User: The target is the LTD domain of human prelamin-A/C: SSFSQHARTSGRVAVEEVDEEGKFVRLRNKSNEDQSMGNWQIKRQNGDDPLLTYRFPPKFTLKAGQVVTIWAAGAGATHSPPTDLVWKAQNTWGCGNSLRTALINSTGEEVAMRKLVR

The starting antibody Fv is: VH: QVQLVQSGAEVKKPGASVKVSCKASGYNIDDYFNHWVRQAPGQGLEWMGRIIDDFEPPKYAPRLQDRVTMTRDTSTSTVYMELSSLRSEDTAVYYCAREVFGIHFYWGQGTTVTVSS VL: DVVMTQSPLSLPVTLGQPASISCKSSQSLVSSNGNTLLNWFQQRPGQSPRRLIYEASTRDSGVPDRFSGSGSGTDFTLKISRVEAEDVGVYYCMQSLHLPHTFGQGTRLEIK

Folding the sequences together gives this model.
Amino acid sequence: SSFSQHARTSGRVAVEEVDEEGKFVRLRNKSNEDQSMGNWQIKRQNGDDPLLTYRFPPKFTLKAGQVVTIWAAGAGATHSPPTDLVWKAQNTWGCGNSLRTALINSTGEEVAMRKLVR
Amino acid sequence: QVQLVQSGAEVKKPGASVKVSCKASGYNIDDYFNHWVRQAPGQGLEWMGRIIDDFEPPKYAPRLQDRVTMTRDTSTSTVYMELSSLRSEDTAVYYCAREVFGIHFYWGQGTTVTVSS
Amino acid sequence: DVVMTQSPLSLPVTLGQPASISCKSSQSLVSSNGNTLLNWFQQRPGQSPRRLIYEASTRDSGVPDRFSGSGSGTDFTLKISRVEAEDVGVYYCMQSLHLPHTFGQGTRLEIK
């Protein structure tokens, strides 16, 4: 069965795509202004599994209109900032029937979310 | 602002059931874990279980799993906890709580359930 | 079940002085991702609990910086650098790595 997807964004950056196989999370700056994302986080909740937390480098900017893909280590991608970041400590973003991904700004606020459920 | 408003106090006899409601505003209840925690008079906090959506089954504390059922109604943004075969030791304040990706934890006002003969 | 043990269970403190509460877990609270899933809650008299600290050391939104959490693995500490009157209440640690989630017994903080 296919996933239903729901998303929301309150700021400049959306969670644009979450890979169903756990390979990546993809973010897009949907605005006309650059977004500084140093020390922002992506939180991932897969069903009842323990919460996963990815932290952006201290200095990272997602330019207006641009996309960044955060790859799990096991996906075989090459770390190539600013477009491709590899999460070396985490082999997979994980799979399952309930995949919830949130973008958290530097003050601890959820500013975007995407959930995939089946 | 996120608010969790629980149903009113209940007085029950041993052997009965109670169903406590928790109405949420400010978020979709299927987006985040909804927990239930209780606190007997003068005692500490006891985690009862959590629920999220139709796709992941609820998880219950093993001590209670034979007697507790958690459900939700997304159309009314309401989460329910039902505890059956009530005993005097189930007398407690029952709290619902919303967990936002581990970064925020919001609590309802509590519902007092008294079980007495 | 993971047992969470707090000490002291009763903590009288003079206003303006520091306070320290210990919490020990019967199992490691470090996830495979490296996150430590230990929380601290405050319950003021007559109120619902409020989370103060998550992931062992991160303050929740709106929590004053006089509160700090530390520790790793199985040994954790909540510190209040200068106790204020509004800090009276019961403090609980809670682990959220293992099911069922479990709380410590609570530490009652009182003035004097």

Where do they meet?

Reply: The antibody covers a face of target strands and neighbouring loops. Its heavy chain meets basic Arg8, Arg100 and Lys115, nonpolar Ala102, Ile104 and Met113, and acidic Asp48. Its light chain sits around Pro50, Leu52 and Thr53.

H: and L: mark the antibody's heavy and light chains, target residues have no prefix, and numbering is sequential along each chain. All structures and binding changes here are computed predictions, unconfirmed by measurement.

User: What does the first trial, H:F33Q, do?

Reply: H:Phe33, in CDR-H1, rests against Gln45. The mutation is predicted to be very harmful. No reliable binding arrangement emerges, suggesting that a flexible amide cannot replace the ring's broad packing surface.

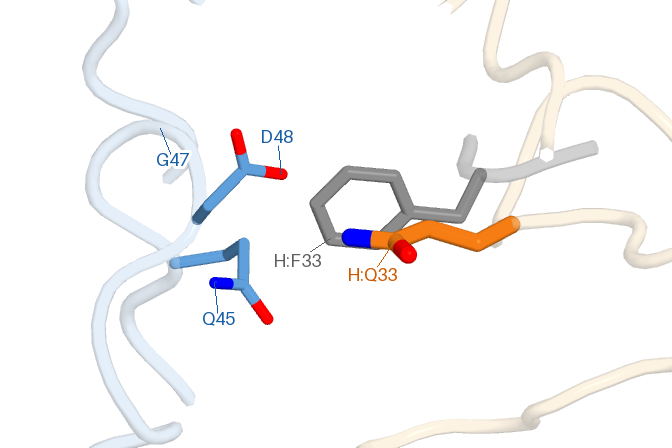
H:F33Q is shown near Gln45, Gly47 and Asp48, with the old side chain gray, the new one orange and target residues blue. Dashes in these pictures mark polar contacts in a single prediction; the text follows the consensus of the predictions, so the two can differ.

User: What about H:N34I+H:F55Y+H:E99D?

Reply: H:Phe55, in CDR-H2, lies against Val117 and Arg118, while the other two have no consistent target contact. Predicted binding is weaker. Tyrosine keeps both partners, but H:Asp31 loses its backbone hydrogen bond to Arg100, and H:Phe101 leaves Met113. The two noncontacting mutations may alter loop support, though none of the three is isolated.

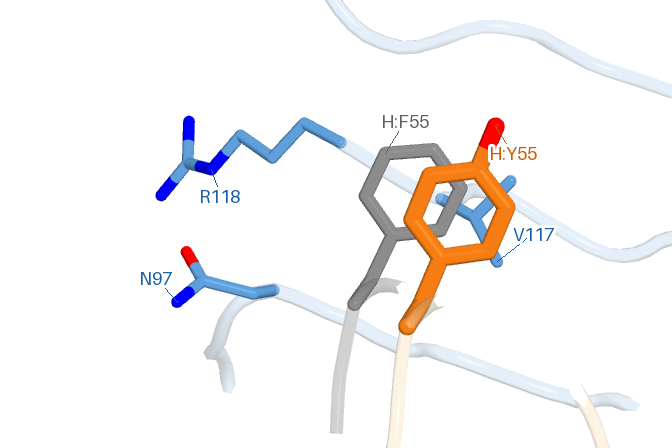
H:F55Y is shown with Asn97, Val117 and Arg118.

User: And H:E56N?

Reply: H:Glu56, in CDR-H2, touches Gly47 and Ser98, close to the similarly charged Asp48. Asparagine is predicted to weaken binding greatly, and the complex becomes uncertain. Glutamate's reach may matter more than relieving the charge repulsion.

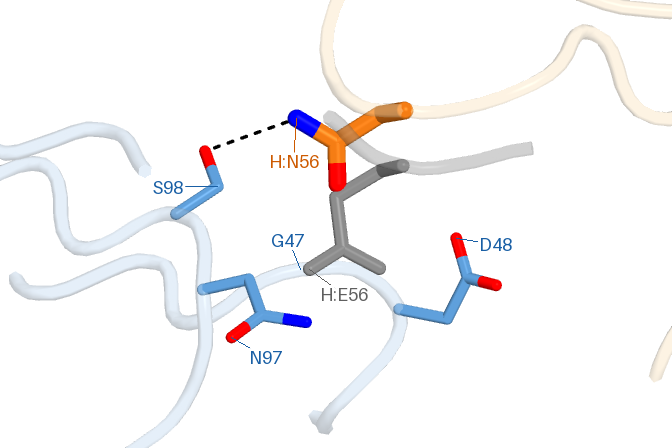
H:E56N is shown beside Gly47, Asp48 and Ser98.

User: How does H:I52L+H:F55Y+L:L99F fare?

Reply: In CDR-H2, H:Ile52 touches Arg100 and H:Phe55 meets Val117 and Arg118. L:Leu99, in CDR-L3, has no regular partner. The combination is predicted to be slightly helpful and becomes the current lead. Both heavy positions keep their contacts, and L:Phe99 reaches Asp48. The fit may be a little closer, but no single mutation can take the credit.

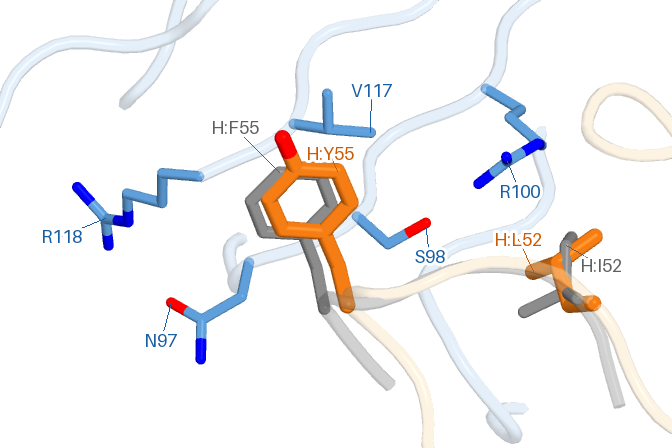
H:I52L and H:F55Y are shown with Arg100, Val117 and Arg118.

User: What happens with H:I103Q on that lead?

Reply: H:Ile103, in CDR-H3, nestles against Lys43 and Ile104. The variant is predicted to bind far more weakly, with no dependable placement on the target. A polar amide probably suits Ile104 and the hydrocarbon stem of Lys43 poorly.

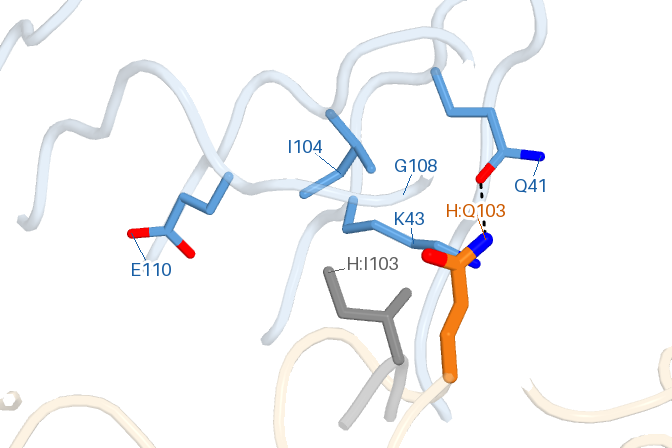
H:I103Q is shown near Lys43, Ile104 and Gly108.

User: And H:D30A+H:Y32N+H:D53Q?

Reply: Arg100 forms a hydrogen bond with the H:Asp30 backbone and a salt bridge with H:Asp53, while H:Tyr32 hydrogen-bonds to Arg8 and Glu110. Predicted binding is much weaker, and the new contacts cannot be trusted. Removing two acids and a ring plausibly undermines the match to this basic patch.

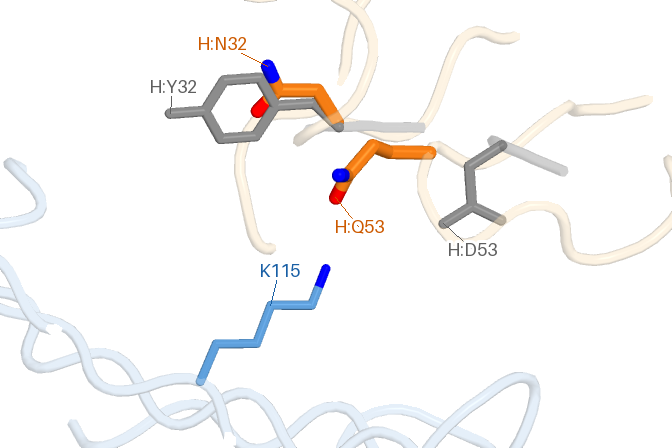
H:D53Q and H:Y32N are shown near Lys115, with the old binder overlaid on the new pose.

User: What does H:Y55D do?

Reply: H:Tyr55 leans on Val117 and Arg118. Aspartate is predicted to be very harmful. It retains Val117 but loses Arg118 despite their opposite charges, and the salt bridge from L:Glu55 to Lys43 also disappears. This edge seems to need a ring's surface more than a negative charge.

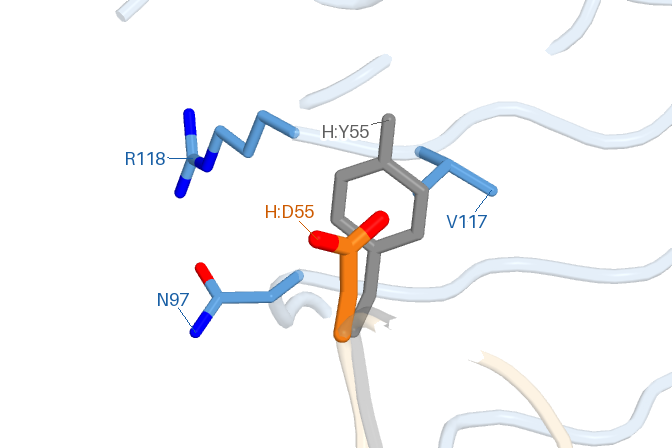
H:Y55D is shown with Asn97, Val117 and Arg118.

User: How about H:D31E+L:L37M+L:L97V?

Reply: H:Asp31 forms salt bridges with Arg8 and Lys115 and also contacts Arg100 and Met113. L:Leu97 rests on Pro50, which L:Leu37 only grazes. Together these mutations are predicted to weaken binding sharply, leaving no convincing complex. Each preserves chemical character, so length and shape are the likely problem, though the responsible position is unclear.

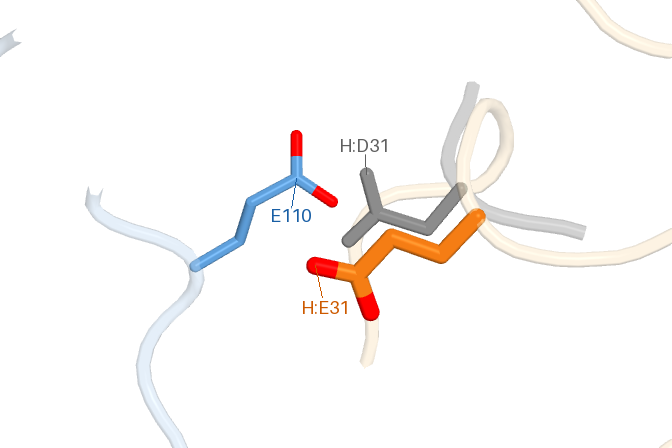
H:D31E is shown near Glu110, with the old binder overlaid on the new pose.

User: And H:G102Y?

Reply: H:Gly102, in CDR-H3, just brushes Leu51. With tyrosine, predicted binding is far weaker. The ring reaches Lys43 and Leu51, but the antibody shifts, losing backbone hydrogen bonds to Arg100 and the salt bridge from H:Asp31 to Lys115. There is probably too little room for it in the original orientation.

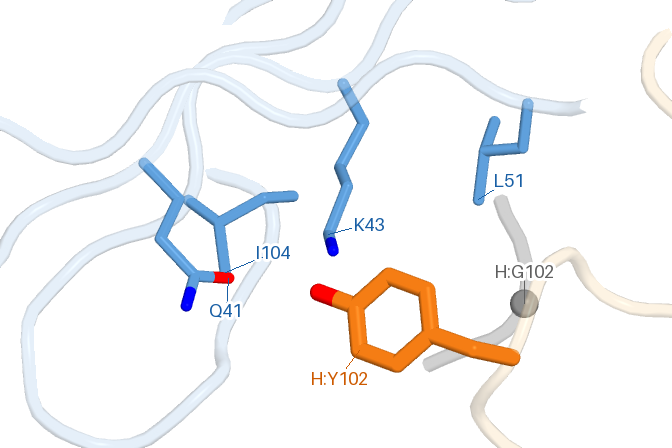
H:G102Y is shown among Lys43, Leu51 and Ile104.

User: What comes of L:N33T?

Reply: In the current lead, L:Asn33 of CDR-L1 touches Leu52. Threonine is predicted to be harmless but no improvement, so the lead stays. It keeps Leu52 and adds Gln90, while L:Glu55 loses its salt bridge to Lys43. The gains and losses may cancel.

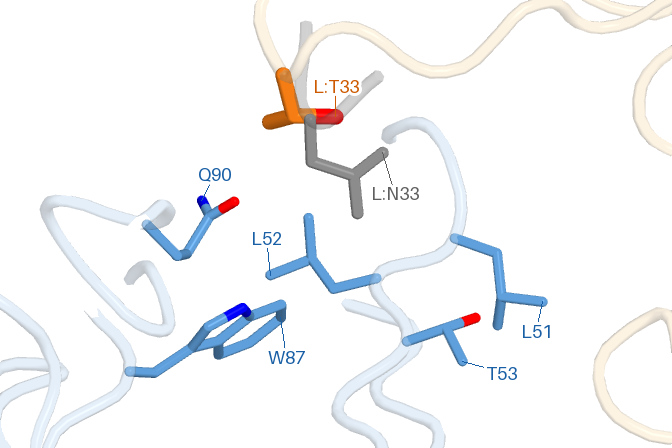
L:N33T is shown with Leu52, Thr53, Trp87 and Gln90.

User: What comes of L:N33D?

Reply: This replaces the same asparagine beside Leu52. The variant is predicted to bind much more tightly and becomes the current lead. L:Asp33 touches Leu52 and Trp87, hydrogen-bonds to the Thr53 backbone, and bonds through its own backbone to Gln90. Neighbouring L:Ser32 also gains a hydrogen bond to Gln90. Aspartate is similar in size to asparagine but a stronger hydrogen-bond acceptor, which may seat this loop better.

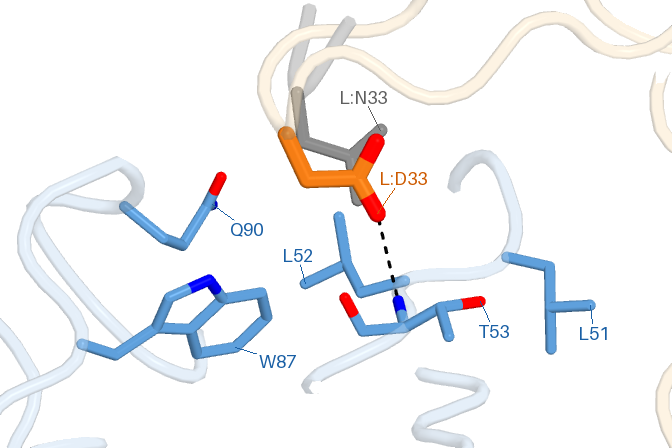
L:N33D is shown with Leu52, Thr53, Trp87 and Gln90.

User: How does H:D30Y+H:L52E+H:Y55W compare?

Reply: H:Leu52 and the H:Asp30 backbone contact Arg100, and H:Tyr55 meets Val117 and Arg118. The set is predicted to be very harmful, and the model cannot place the antibody reliably. Larger rings may crowd the site, or glutamate may fit poorly where leucine packed.

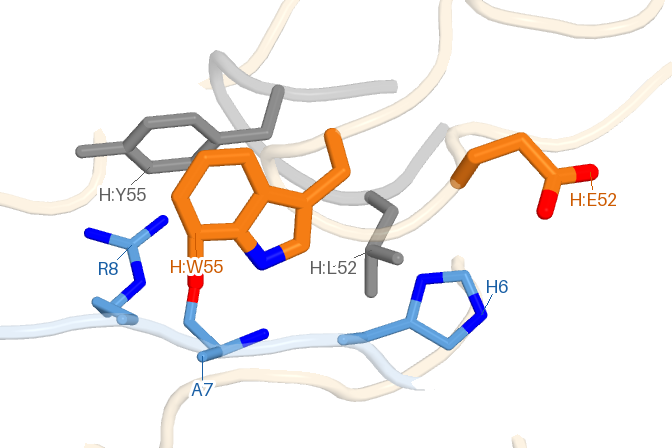
H:Y55W and H:L52E are shown near His6, Ala7 and Arg8, with the old binder overlaid on the new pose.

User: And L:S31I+L:D33N+L:F99N?

Reply: L:Ser31 skims Pro50 and Leu51, and L:Asp33 engages Leu52, Thr53, Trp87 and Gln90. L:Phe99 has no persistent contact in this lead. Predicted binding is weaker. L:Ile31 meets Pro50, but L:Asn33 now contacts only Ala89 and Gln90, and L:Ser32 loses its hydrogen bond. Giving up the aspartate is a likely contributor, given its effect alone.

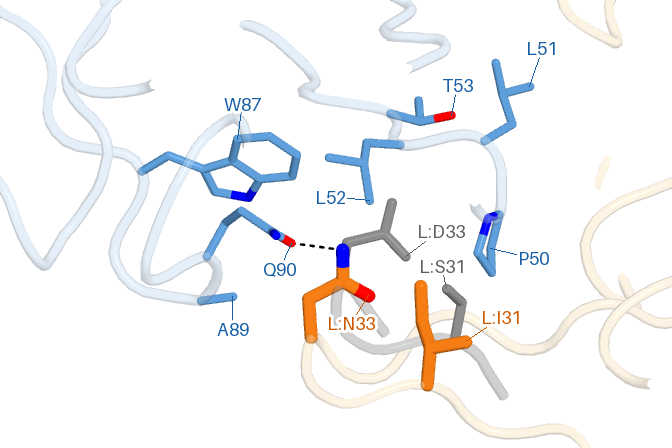
L:D33N and L:S31I are shown near Pro50, Thr53, Ala89 and Gln90.

User: What about H:D31W+H:V100Y+H:H104T?

Reply: H:Asp31 pairs with Arg8 and Lys115. In CDR-H3, H:Val100 hardly reaches Glu110, and H:His104 hydrogen-bonds to the Gly108 backbone. The combination is predicted to weaken binding. Tryptophan replaces the salt bridges with packing, and threonine loses Gly108. H:Tyr100 bonds to Arg8 and Glu110, but H:Tyr32 loses those same partners, so the new contacts probably offer little compensation.

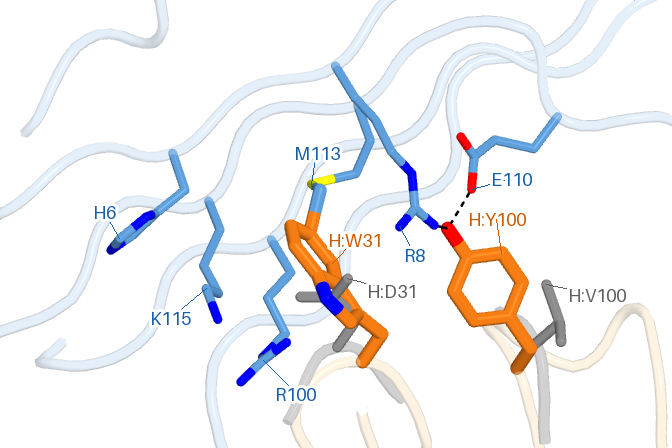
H:D31W and H:V100Y are shown with Arg8, Glu110, Met113 and Lys115.

User: What does H:N34T do?

Reply: H:Asn34, in CDR-H1, makes no lasting contact with the target. The mutation is predicted to strengthen binding and joins the current lead. Threonine makes no lasting contact either, but H:Asp53 and the H:Asp30 backbone switch from Arg100 to Lys115, and H:Glu56 hydrogen-bonds to Ser98. The effect is probably indirect, through loop positioning. Isoleucine appeared here only alongside other mutations, so the chemical preference remains unclear.

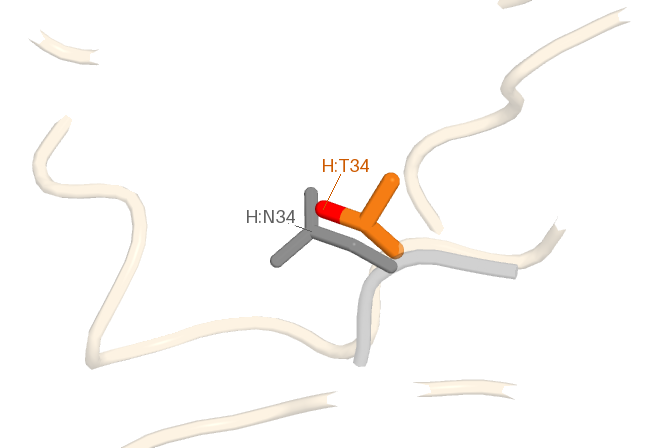
H:N34T is shown with no target residue close enough to draw.

User: And L:S32Y?

Reply: L:Ser32, in CDR-L1, hydrogen-bonds to Gln90. Predicted binding is about the same, and the lead keeps serine. Tyrosine only brushes Ala89 and Gln90, suggesting that the serine's bond is dispensable or offset by changes elsewhere.

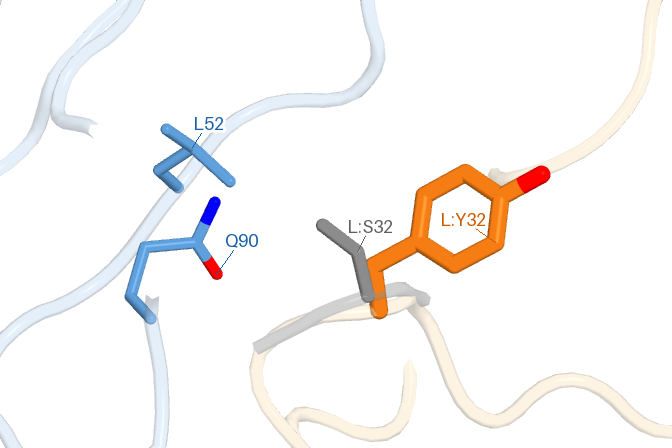
L:S32Y is shown beside Leu52 and Gln90.

User: How about L:F99L?

Reply: L:Phe99 touches Asp48 in the current lead. Restoring leucine is predicted to be harmless, with no gain, so phenylalanine stays. Leucine reaches Asp48 too, implying that the ring is unnecessary.

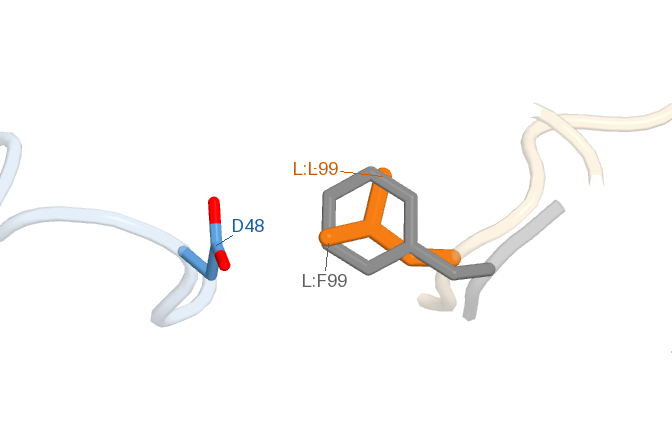
L:F99L is shown next to Asp48.

User: Which design ranks best overall?

Reply: The one carrying H:N34T+H:I52L+H:F55Y+L:N33D+L:L99F. It is predicted to bind far more tightly than the start, and its interface is modelled with confidence.

Its sequence is: VH: QVQLVQSGAEVKKPGASVKVSCKASGYNIDDYFTHWVRQAPGQGLEWMGRILDDYEPPKYAPRLQDRVTMTRDTSTSTVYMELSSLRSEDTAVYYCAREVFGIHFYWGQGTTVTVSS VL: DVVMTQSPLSLPVTLGQPASISCKSSQSLVSSDGNTLLNWFQQRPGQSPRRLIYEASTRDSGVPDRFSGSGSGTDFTLKISRVEAEDVGVYYCMQSLHFPHTFGQGTRLEIK

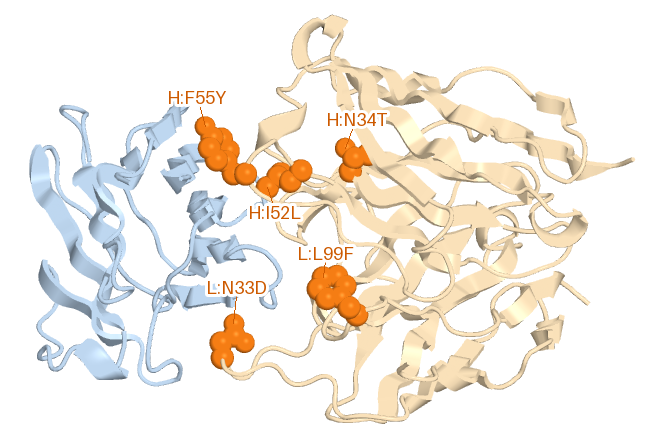
The whole final complex is shown with the target pale blue, the binder pale orange and side chains that differ from the start as orange spheres.

User: What does this target want from a binder?

Reply: The predictions favor aspartate at L:33, beside the Thr53 backbone, and threonine at H:34, just behind the interface. Each is predicted to help as a single mutation.

They also favor rings at H:33 against Gln45 and at H:55 against Val117 and Arg118, nonpolar H:Ile103 against Ile104, glutamate at H:56 and a compact glycine at H:102. H:Phe101 packs broadly across the strands, though no trial varies it. Around the basic patch, the modelled contacts support acidic H:Asp31 and H:Asp53 with hydrogen-bonding H:Tyr32, although these change only in combinations.

L:32 and L:99 tolerate the single substitutions tried. The predictions argue against making the packing residues polar, shortening H:Glu56 or putting a large ring at H:102, where added contacts come at the cost of existing ones.